Student: The target is the acyl-CoA dehydrogenase C-terminal domain-containing protein from Acinetobacter baumannii: QSNEVLKPYLEKLAELKQQWLSLTKSIADKAKHSPEEIGAASVDYLYFSSYVVFAYLCARMAQVAHEKLESGTQEEAFYKAKLTTAKFFYQKLLHRTQSHAASIESGAESVMELDQDAFAF

The starting nanobody, numbered sequentially along its chain, is: QVQLQESGGGLVQAGGSLRLSCAASGSIDENPLAGWYRQAPGKQREFVAISYLFGAAYAGSVKGRFTISRDNAKNTVYLQMNSLEPEDTAVYYCNVDDYFRDYWGQGTQVTVSA

Modelled complex:
Amino acid sequence: QSNEVLKPYLEKLAELKQQWLSLTKSIADKAKHSPEEIGAASVDYLYFSSYVVFAYLCARMAQVAHEKLESGTQEEAFYKAKLTTAKFFYQKLLHRTQSHAASIESGAESVMELDQDAFAF
Amino acid sequence: QVQLQESGGGLVQAGGSLRLSCAASGSIDENPLAGWYRQAPGKQREFVAISYLFGAAYAGSVKGRFTISRDNAKNTVYLQMNSLEPEDTAVYYCNVDDYFRDYWGQGTQVTVSA
Repeated sequence: QSNEVLKPYLEKLAELKQQWLSLTKSIADKAKHSPEEIGAASVDYLYFSSYVVFAYLCARMAQVAHEKLESGTQEEAFYKAKLTTAKFFYQKLLHRTQSHAASIESGAESVMELDQDAFAF
Repeated sequence: QVQLQESGGGLVQAGGSLRLSCAASGSIDENPLAGWYRQAPGKQREFVAISYLFGAAYAGSVKGRFTISRDNAKNTVYLQMNSLEPEDTAVYYCNVDDYFRDYWGQGTQVTVSA
């Protein structure tokens, strides 16, 4: 019963989890030949990773809210709000992972392309 | 901007069934949190059911007898109430939460006779 609450959230994350592992490997492979690939990806990799972790935590929050509502809590509005927060994250924020993934996959070329002289004033 | 209208209430004998509908007028999210609450005479409003992103939760007194569902194309939330008991007699209120606003209907009376 409690697994049925968490399961669909985890299924929604399954593709992102695989993508996360793939991005990690891609960065590591590129860094073997060009160490600046780590720096170029680092901010977007942090964001991608944070969104995946927060999505998992939102799933656990939804599980707790479900259990509390069914057990007869006196704080129904609080747990309803937690379900709303988890929904907001999955429907509105989680899409941002795809922008970050695309940025990671673009590599260091556009960051490293300019000659140092082009920054002179 | 959203108004909720409940329908489907009425008088039914114990053991019977009713299906409540809650139609939303206006723009709401594709999958809002939607729920049903009820208030019997002289009692506090109590939680009945809620539909959230990937599931539903039910008060213990109705679990297994009531089912919440929704039709996004019609902006409508349903509560199928089976095996009704006199203790289910109450005004039933629809509630919809679309992140920024919490909407309530006017209520529909359900009366279950012994």

Tutor: Every structure and binding outcome here is computed rather than measured.

Student: Tell me if P32->Y + L33->I compromises binding. In the binder's CDR1, P32 grazes target K87, while L33 rests against target L83, T84 and K87.

Tutor: Yes, predicted binding is badly compromised, so the starting design remains the incumbent. No reliable pose emerges. Losing proline may loosen the loop, or isoleucine's earlier branch may fit the helix poorly.

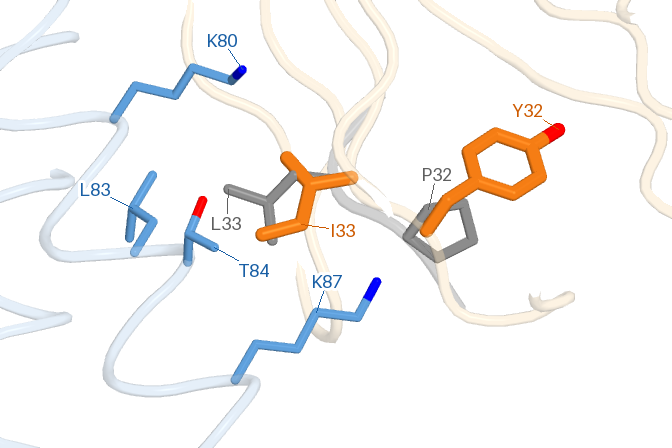
P32->Y + L33->I near target K80, L83, T84 and K87, with old side chains gray, new ones orange and target residues blue. In every panel, a dashed line is a polar contact in that particular model; the description keeps to bonds found in a majority of the models.

Student: Is Y52->R + Y99->R an improvement or a regression? Y52 in CDR2 contacts target Y9 and L83 and hydrogen-bonds to H66. Y99 in CDR3 contacts target K87, F88 and K92 and hydrogen-bonds to Q91.

Tutor: A large predicted regression, with no dependable pose. Two aromatic rings give way to positive charges, which this lysine-rich surface may repel.

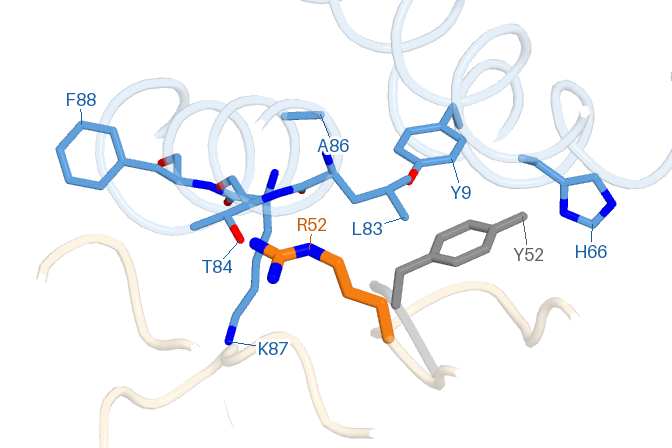
Y52->R, laid onto the earlier pose, with target Y9, H66, L83 and K87.

Student: Should I expect L33->R + D97->N to boost binding? L33 lies on target L83, T84 and K87; D97 in CDR3 touches target K80 and hydrogen-bonds to T84.

Tutor: No, expect a steep decline. The binder cannot be placed confidently. Arginine may be unwelcome between a leucine and a lysine, though the two substitutions are not separated here.

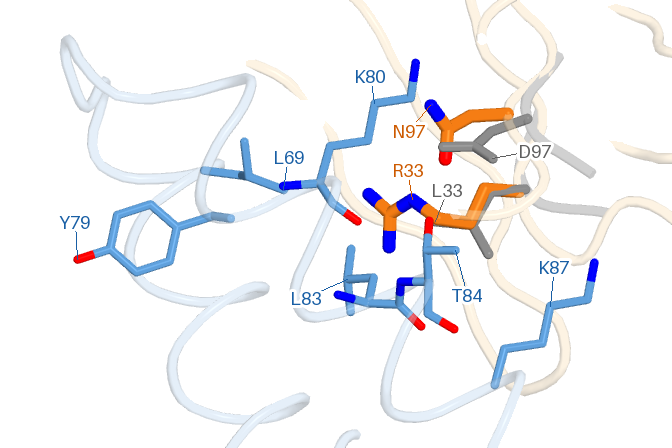
L33->R + D97->N, laid onto the earlier pose, with target K80, L83, T84 and K87.

Student: Is N31->H + D97->Y favorable? N31 in CDR1 makes a backbone hydrogen bond with target K87, and D97 meets target K80 and T84.

Tutor: No, it is predicted to be very unfavorable, and the pose is uncertain. Tyrosine may be too bulky for the aspartate's place, though histidine could contribute.

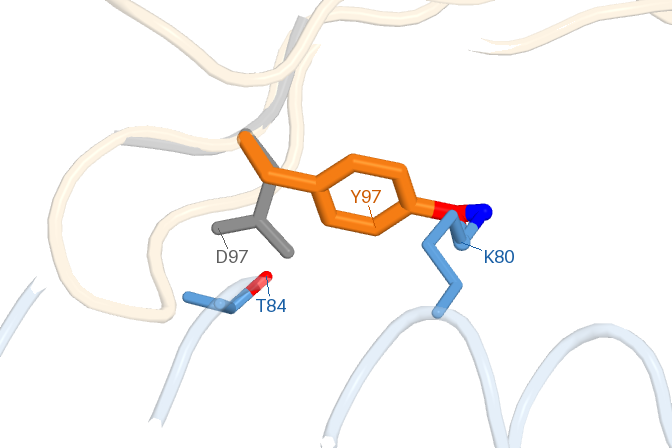
D97->Y beside target K80 and T84.

Student: Does binding survive I50->V + Y99->M intact? I50 in CDR2 leans on target K80 and L83, and Y99 spans target K87, F88, Q91 and K92.

Tutor: No, modelled binding weakens sharply, leaving no trustworthy contacts to read. Valine may fall short of the helix, and methionine cannot reproduce the tyrosine's hydrogen bond.

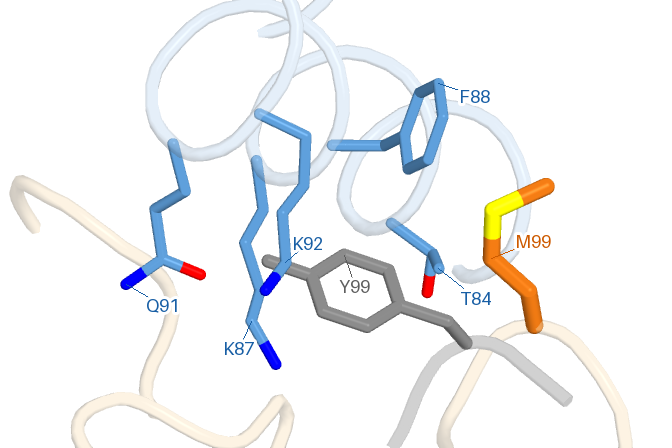
Y99->M among target T84, K87, F88, Q91 and K92.

Student: Tell me if L53->H + Y99->M compromises binding. L53 in CDR2 nestles against target K87, Y90 and Q91, sharing K87 and Q91 with binder Y99.

Tutor: Yes, severely in the prediction, with no settled pose. Polar histidine may suit that niche less than leucine, but Y99->M appears in both of these designs and could also be responsible.

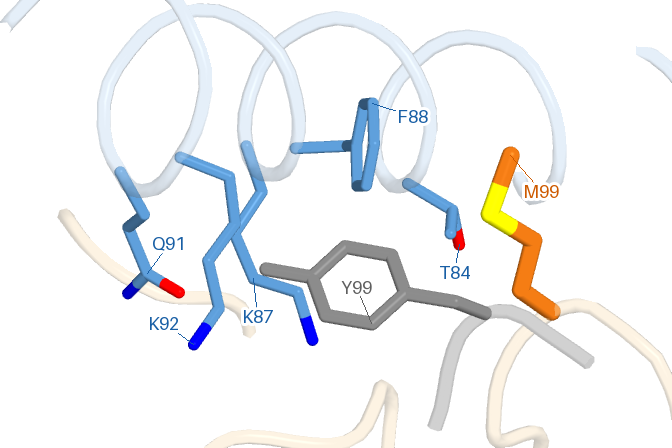
Y99->M with target T84, K87, F88, Q91 and K92.

Student: Is N31->M + D97->Y an improvement or a regression? These binder positions supply the backbone bond with target K87 and contacts with K80 and T84.

Tutor: A major computed regression, without a credible pose. Tyrosine at 97 now fares poorly with two different partners, which suggests crowding, although both designs also replace binder N31.

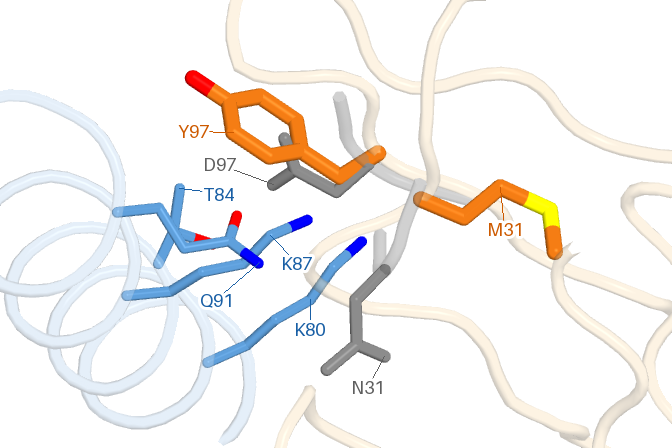
N31->M + D97->Y, laid onto the earlier pose, with target K80, T84, K87 and Q91.

Student: Should I expect a boost from L33->A + I50->T? Both old residues press on target L83, with L33 also reaching target T84 and K87, and I50 reaching target K80.

Tutor: No, expect a large drop. No clear pose forms. Shrinking one side chain and making the other polar probably strips hydrophobic cover from target L83.

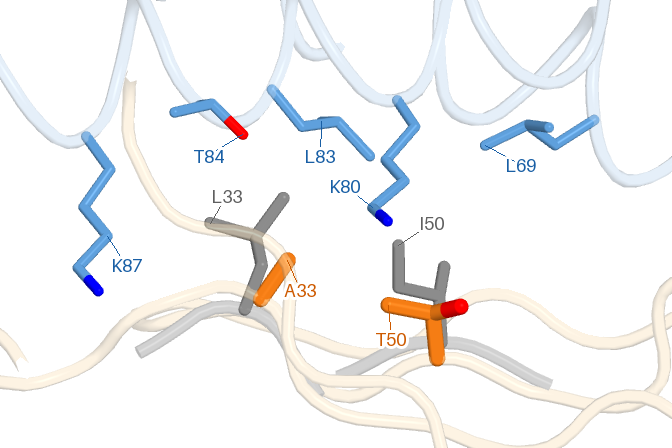
L33->A + I50->T, laid onto the earlier pose, with target K80, L83, T84 and K87.

Student: Is D98->N + Y99->G favorable? D98 in CDR3 has no lasting target contact, while Y99 lies along target K87, F88 and K92 and bonds to Q91.

Tutor: Yes, predicted binding improves, and this becomes the incumbent. Binder N98 has no steady partner, G99 only brushes target T84, and the binder's framework Y37 gains contact with target E76. The tyrosine's contacts at 99 are therefore dispensable here. Glycine may let the loop settle differently, or removing the charge may help; contacts alone hardly explain the gain.

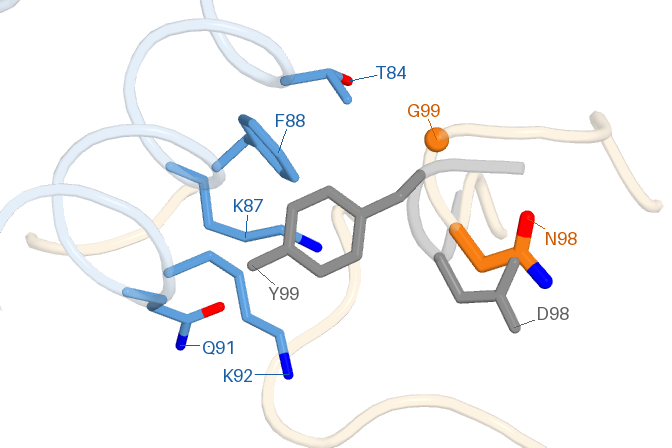
D98->N + Y99->G near target T84, K87, F88, Q91 and K92.

Student: With those carried forward, does binding survive L33->D + L53->T intact? L33 now touches target K80, L83, T84 and K87, and L53 touches target K87, Y90 and Q91.

Tutor: No, it is predicted to weaken. The binder adopts a different pose, where its D33 forms a salt bridge with target K17 and hydrogen-bonds to target Y56, which binder T53 skims. The two leucines probably help hold the original site, and new polar bonds elsewhere need not compensate.

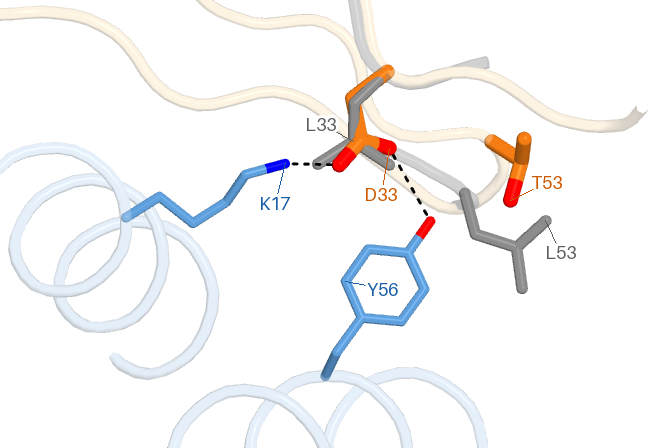
L33->D + L53->T with target K17 and Y56, the old binder laid onto the variant's pose.

Student: Tell me if F54->N + G99->P compromises binding. F54 in CDR2 sits among target P8, Y9, K12 and Y90; G99 just reaches target T84.

Tutor: Yes, predicted binding suffers greatly, and no pose is convincing. Asparagine probably cannot replace a ring among those aromatic neighbors, and proline may restrict CDR3 too much.

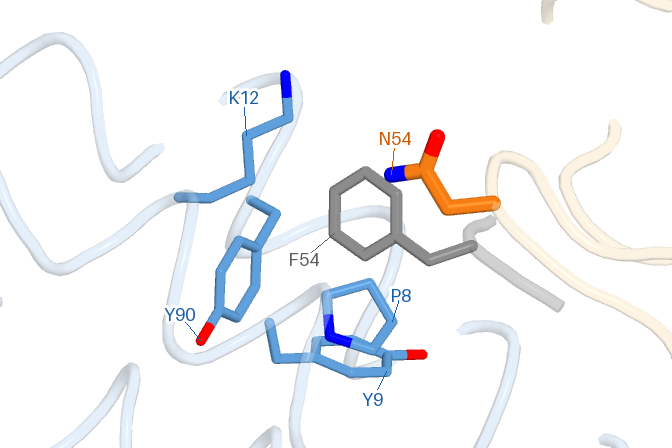
F54->N, laid onto the earlier pose, with target P8, Y9, K12 and Y90.

Student: Is F54->W + Y58->G an improvement or a regression? F54 occupies that same patch, and Y58 in CDR2 makes a backbone hydrogen bond with target E70.

Tutor: A large modelled regression, with the placement unresolved. Tryptophan is aromatic but may be oversized. Glycine can still form backbone bonds, yet its flexibility may unsettle that segment.

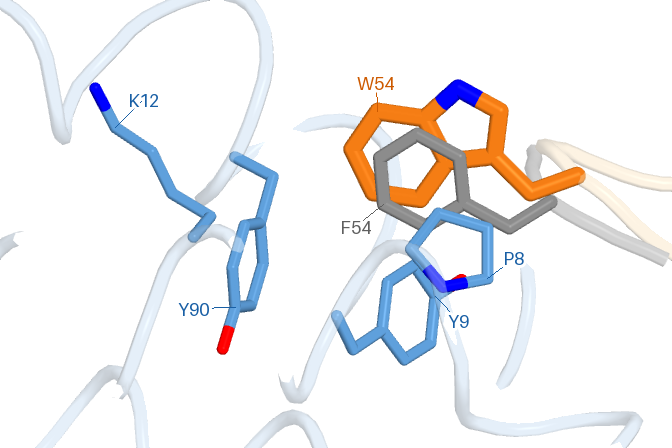
F54->W among target P8, Y9, K12 and Y90.

Student: Should I expect F54->I + A59->L to boost binding? F54 contacts target P8, Y9, K12 and Y90, while A59 in CDR2 lightly touches target E70.

Tutor: No, expect a sharp decline. There is no reliable pose. Hydrophobicity without a flat ring may be insufficient at 54, or leucine may crowd target E70.

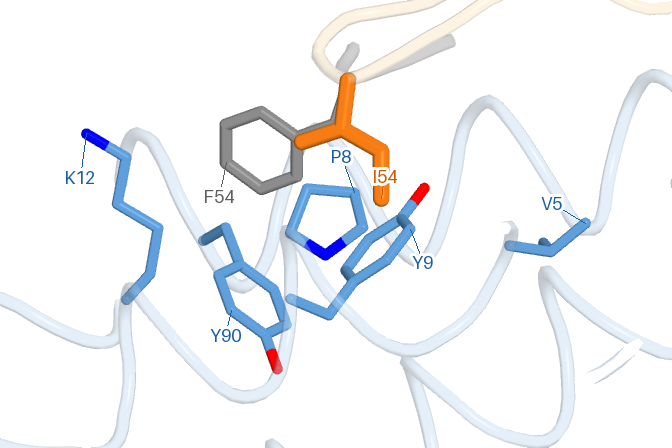
F54->I, laid onto the earlier pose, with target V5, P8, Y9, K12 and Y90.

Student: Is N31->W + I50->E favorable? N31 has its backbone bond with target K87, and I50 rests on target K80 and L83.

Tutor: No, the prediction is strongly unfavorable, with no firm placement. Glutamate might seem a good partner for lysine, but burying its charge beside target L83 is probably costly. Tryptophan's bulk could also disturb CDR1.

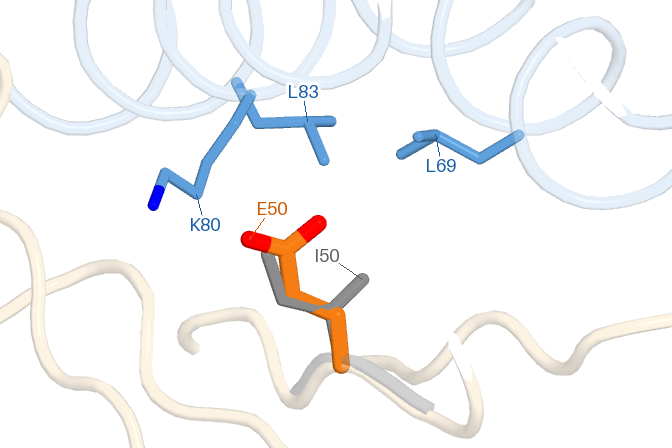
I50->E, laid onto the earlier pose, with target L69, K80 and L83.

Student: Does binding survive D97->N + F100->G intact? In the incumbent's CDR3, D97 touches target K80, and F100 has no consistent target contact.

Tutor: Yes, and it is predicted to improve, making this the incumbent. Binder N97 hydrogen-bonds to target T84, while binder G100 has no steady partner. Binder Y37 trades its contact with target E76 for a hydrogen bond to K80, and binder L33 loses target T84. The small amide may suit this spot, or another glycine may relax the loop. This also casts suspicion on arginine in L33->R + D97->N, although the loop differs there.

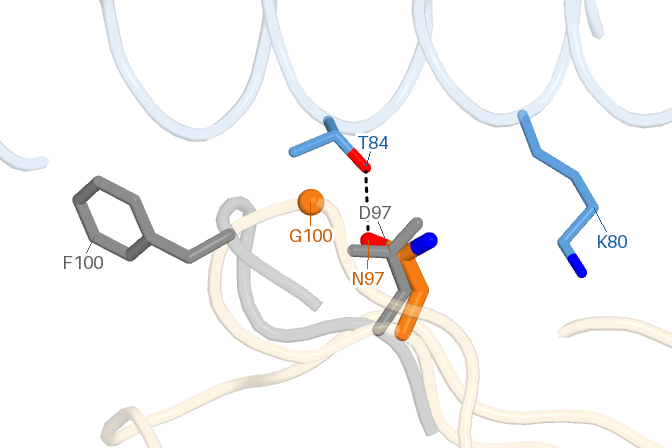
D97->N + F100->G near target K80 and T84.

Student: Building on that, tell me if Y52->F + D102->E compromises binding. Y52 contacts target Y9 and L83 and hydrogen-bonds to H66; D102 in CDR3 forms a salt bridge with target K80.

Tutor: Yes, computed binding is weaker, so the incumbent stays. Binder E102 keeps the salt bridge. Binder F52 touches target V5, H66 and L83, but loses Y9 and the hydrogen bond. Binder A57 also loses target H66, while binder F47 gains target E76. The missing hydroxyl is the likeliest cause, though the longer acid may matter.

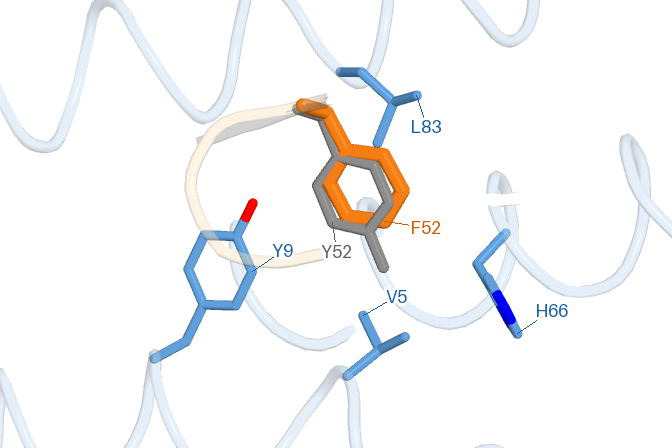
Y52->F with target V5, Y9, H66 and L83.

Student: Is I50->M + F54->L an improvement or a regression? I50 now rests on target K80, and F54 still meets target P8, Y9, K12 and Y90.

Tutor: A large predicted regression. Binder M50 keeps target K80 and adds L69, and binder Y37 gains a hydrogen bond to target E76. Binder L54 retains target P8, Y9 and K12, but both it and binder L53 lose target Y90. That loss plausibly outweighs the added contacts.

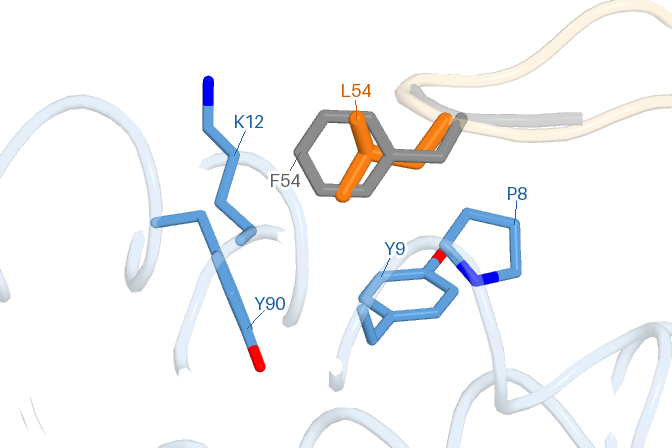
F54->L among target P8, Y9, K12 and Y90.

Student: Which design is best overall?

Tutor: The one carrying D97->N + D98->N + Y99->G + F100->G: QVQLQESGGGLVQAGGSLRLSCAASGSIDENPLAGWYRQAPGKQREFVAISYLFGAAYAGSVKGRFTISRDNAKNTVYLQMNSLEPEDTAVYYCNVNNGGRDYWGQGTQVTVSA

Its predicted binding is far better than the starting design's, and its interface is modelled with moderate confidence.

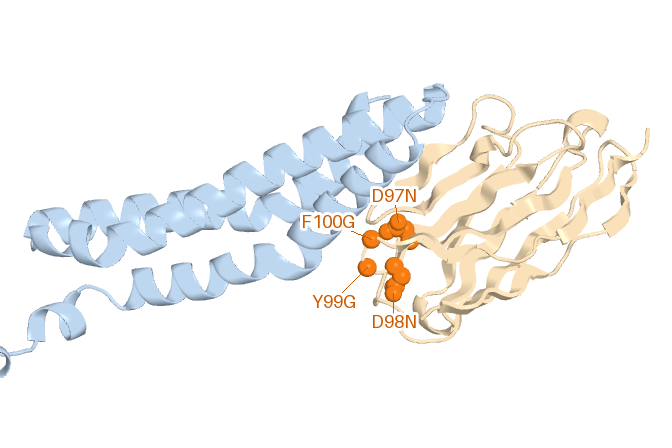
The whole final complex, with the target pale blue, the binder pale orange and side chains that differ from the start as orange spheres.

Student: What does this target want from a binder?

Tutor: The predictions favor well-fitted hydrophobic side chains against its helices: binder L33 and I50 around target K80 and L83, binder L53 against target K87, Y90 and Q91, and binder F54 among target P8, Y9, K12 and Y90. At binder 52 they favor tyrosine, which both packs and hydrogen-bonds to target H66.

Polar contacts complete the modelled interface. Binder Y37 and N95 hydrogen-bond to target K80, and binder D102 pairs with its charge. Target E70 takes a salt bridge from binder K63 and a backbone bond from binder Y58, while binder N31 bonds to target K87. At binder 97 to 100, two asparagines followed by two glycines fare best.

Because substitutions come in pairs, individual preferences remain inferences. Still, the predictions argue against charging or shrinking the hydrophobic positions, adding arginines near the target's lysines, putting a bulky ring at binder 97, or replacing binder F54.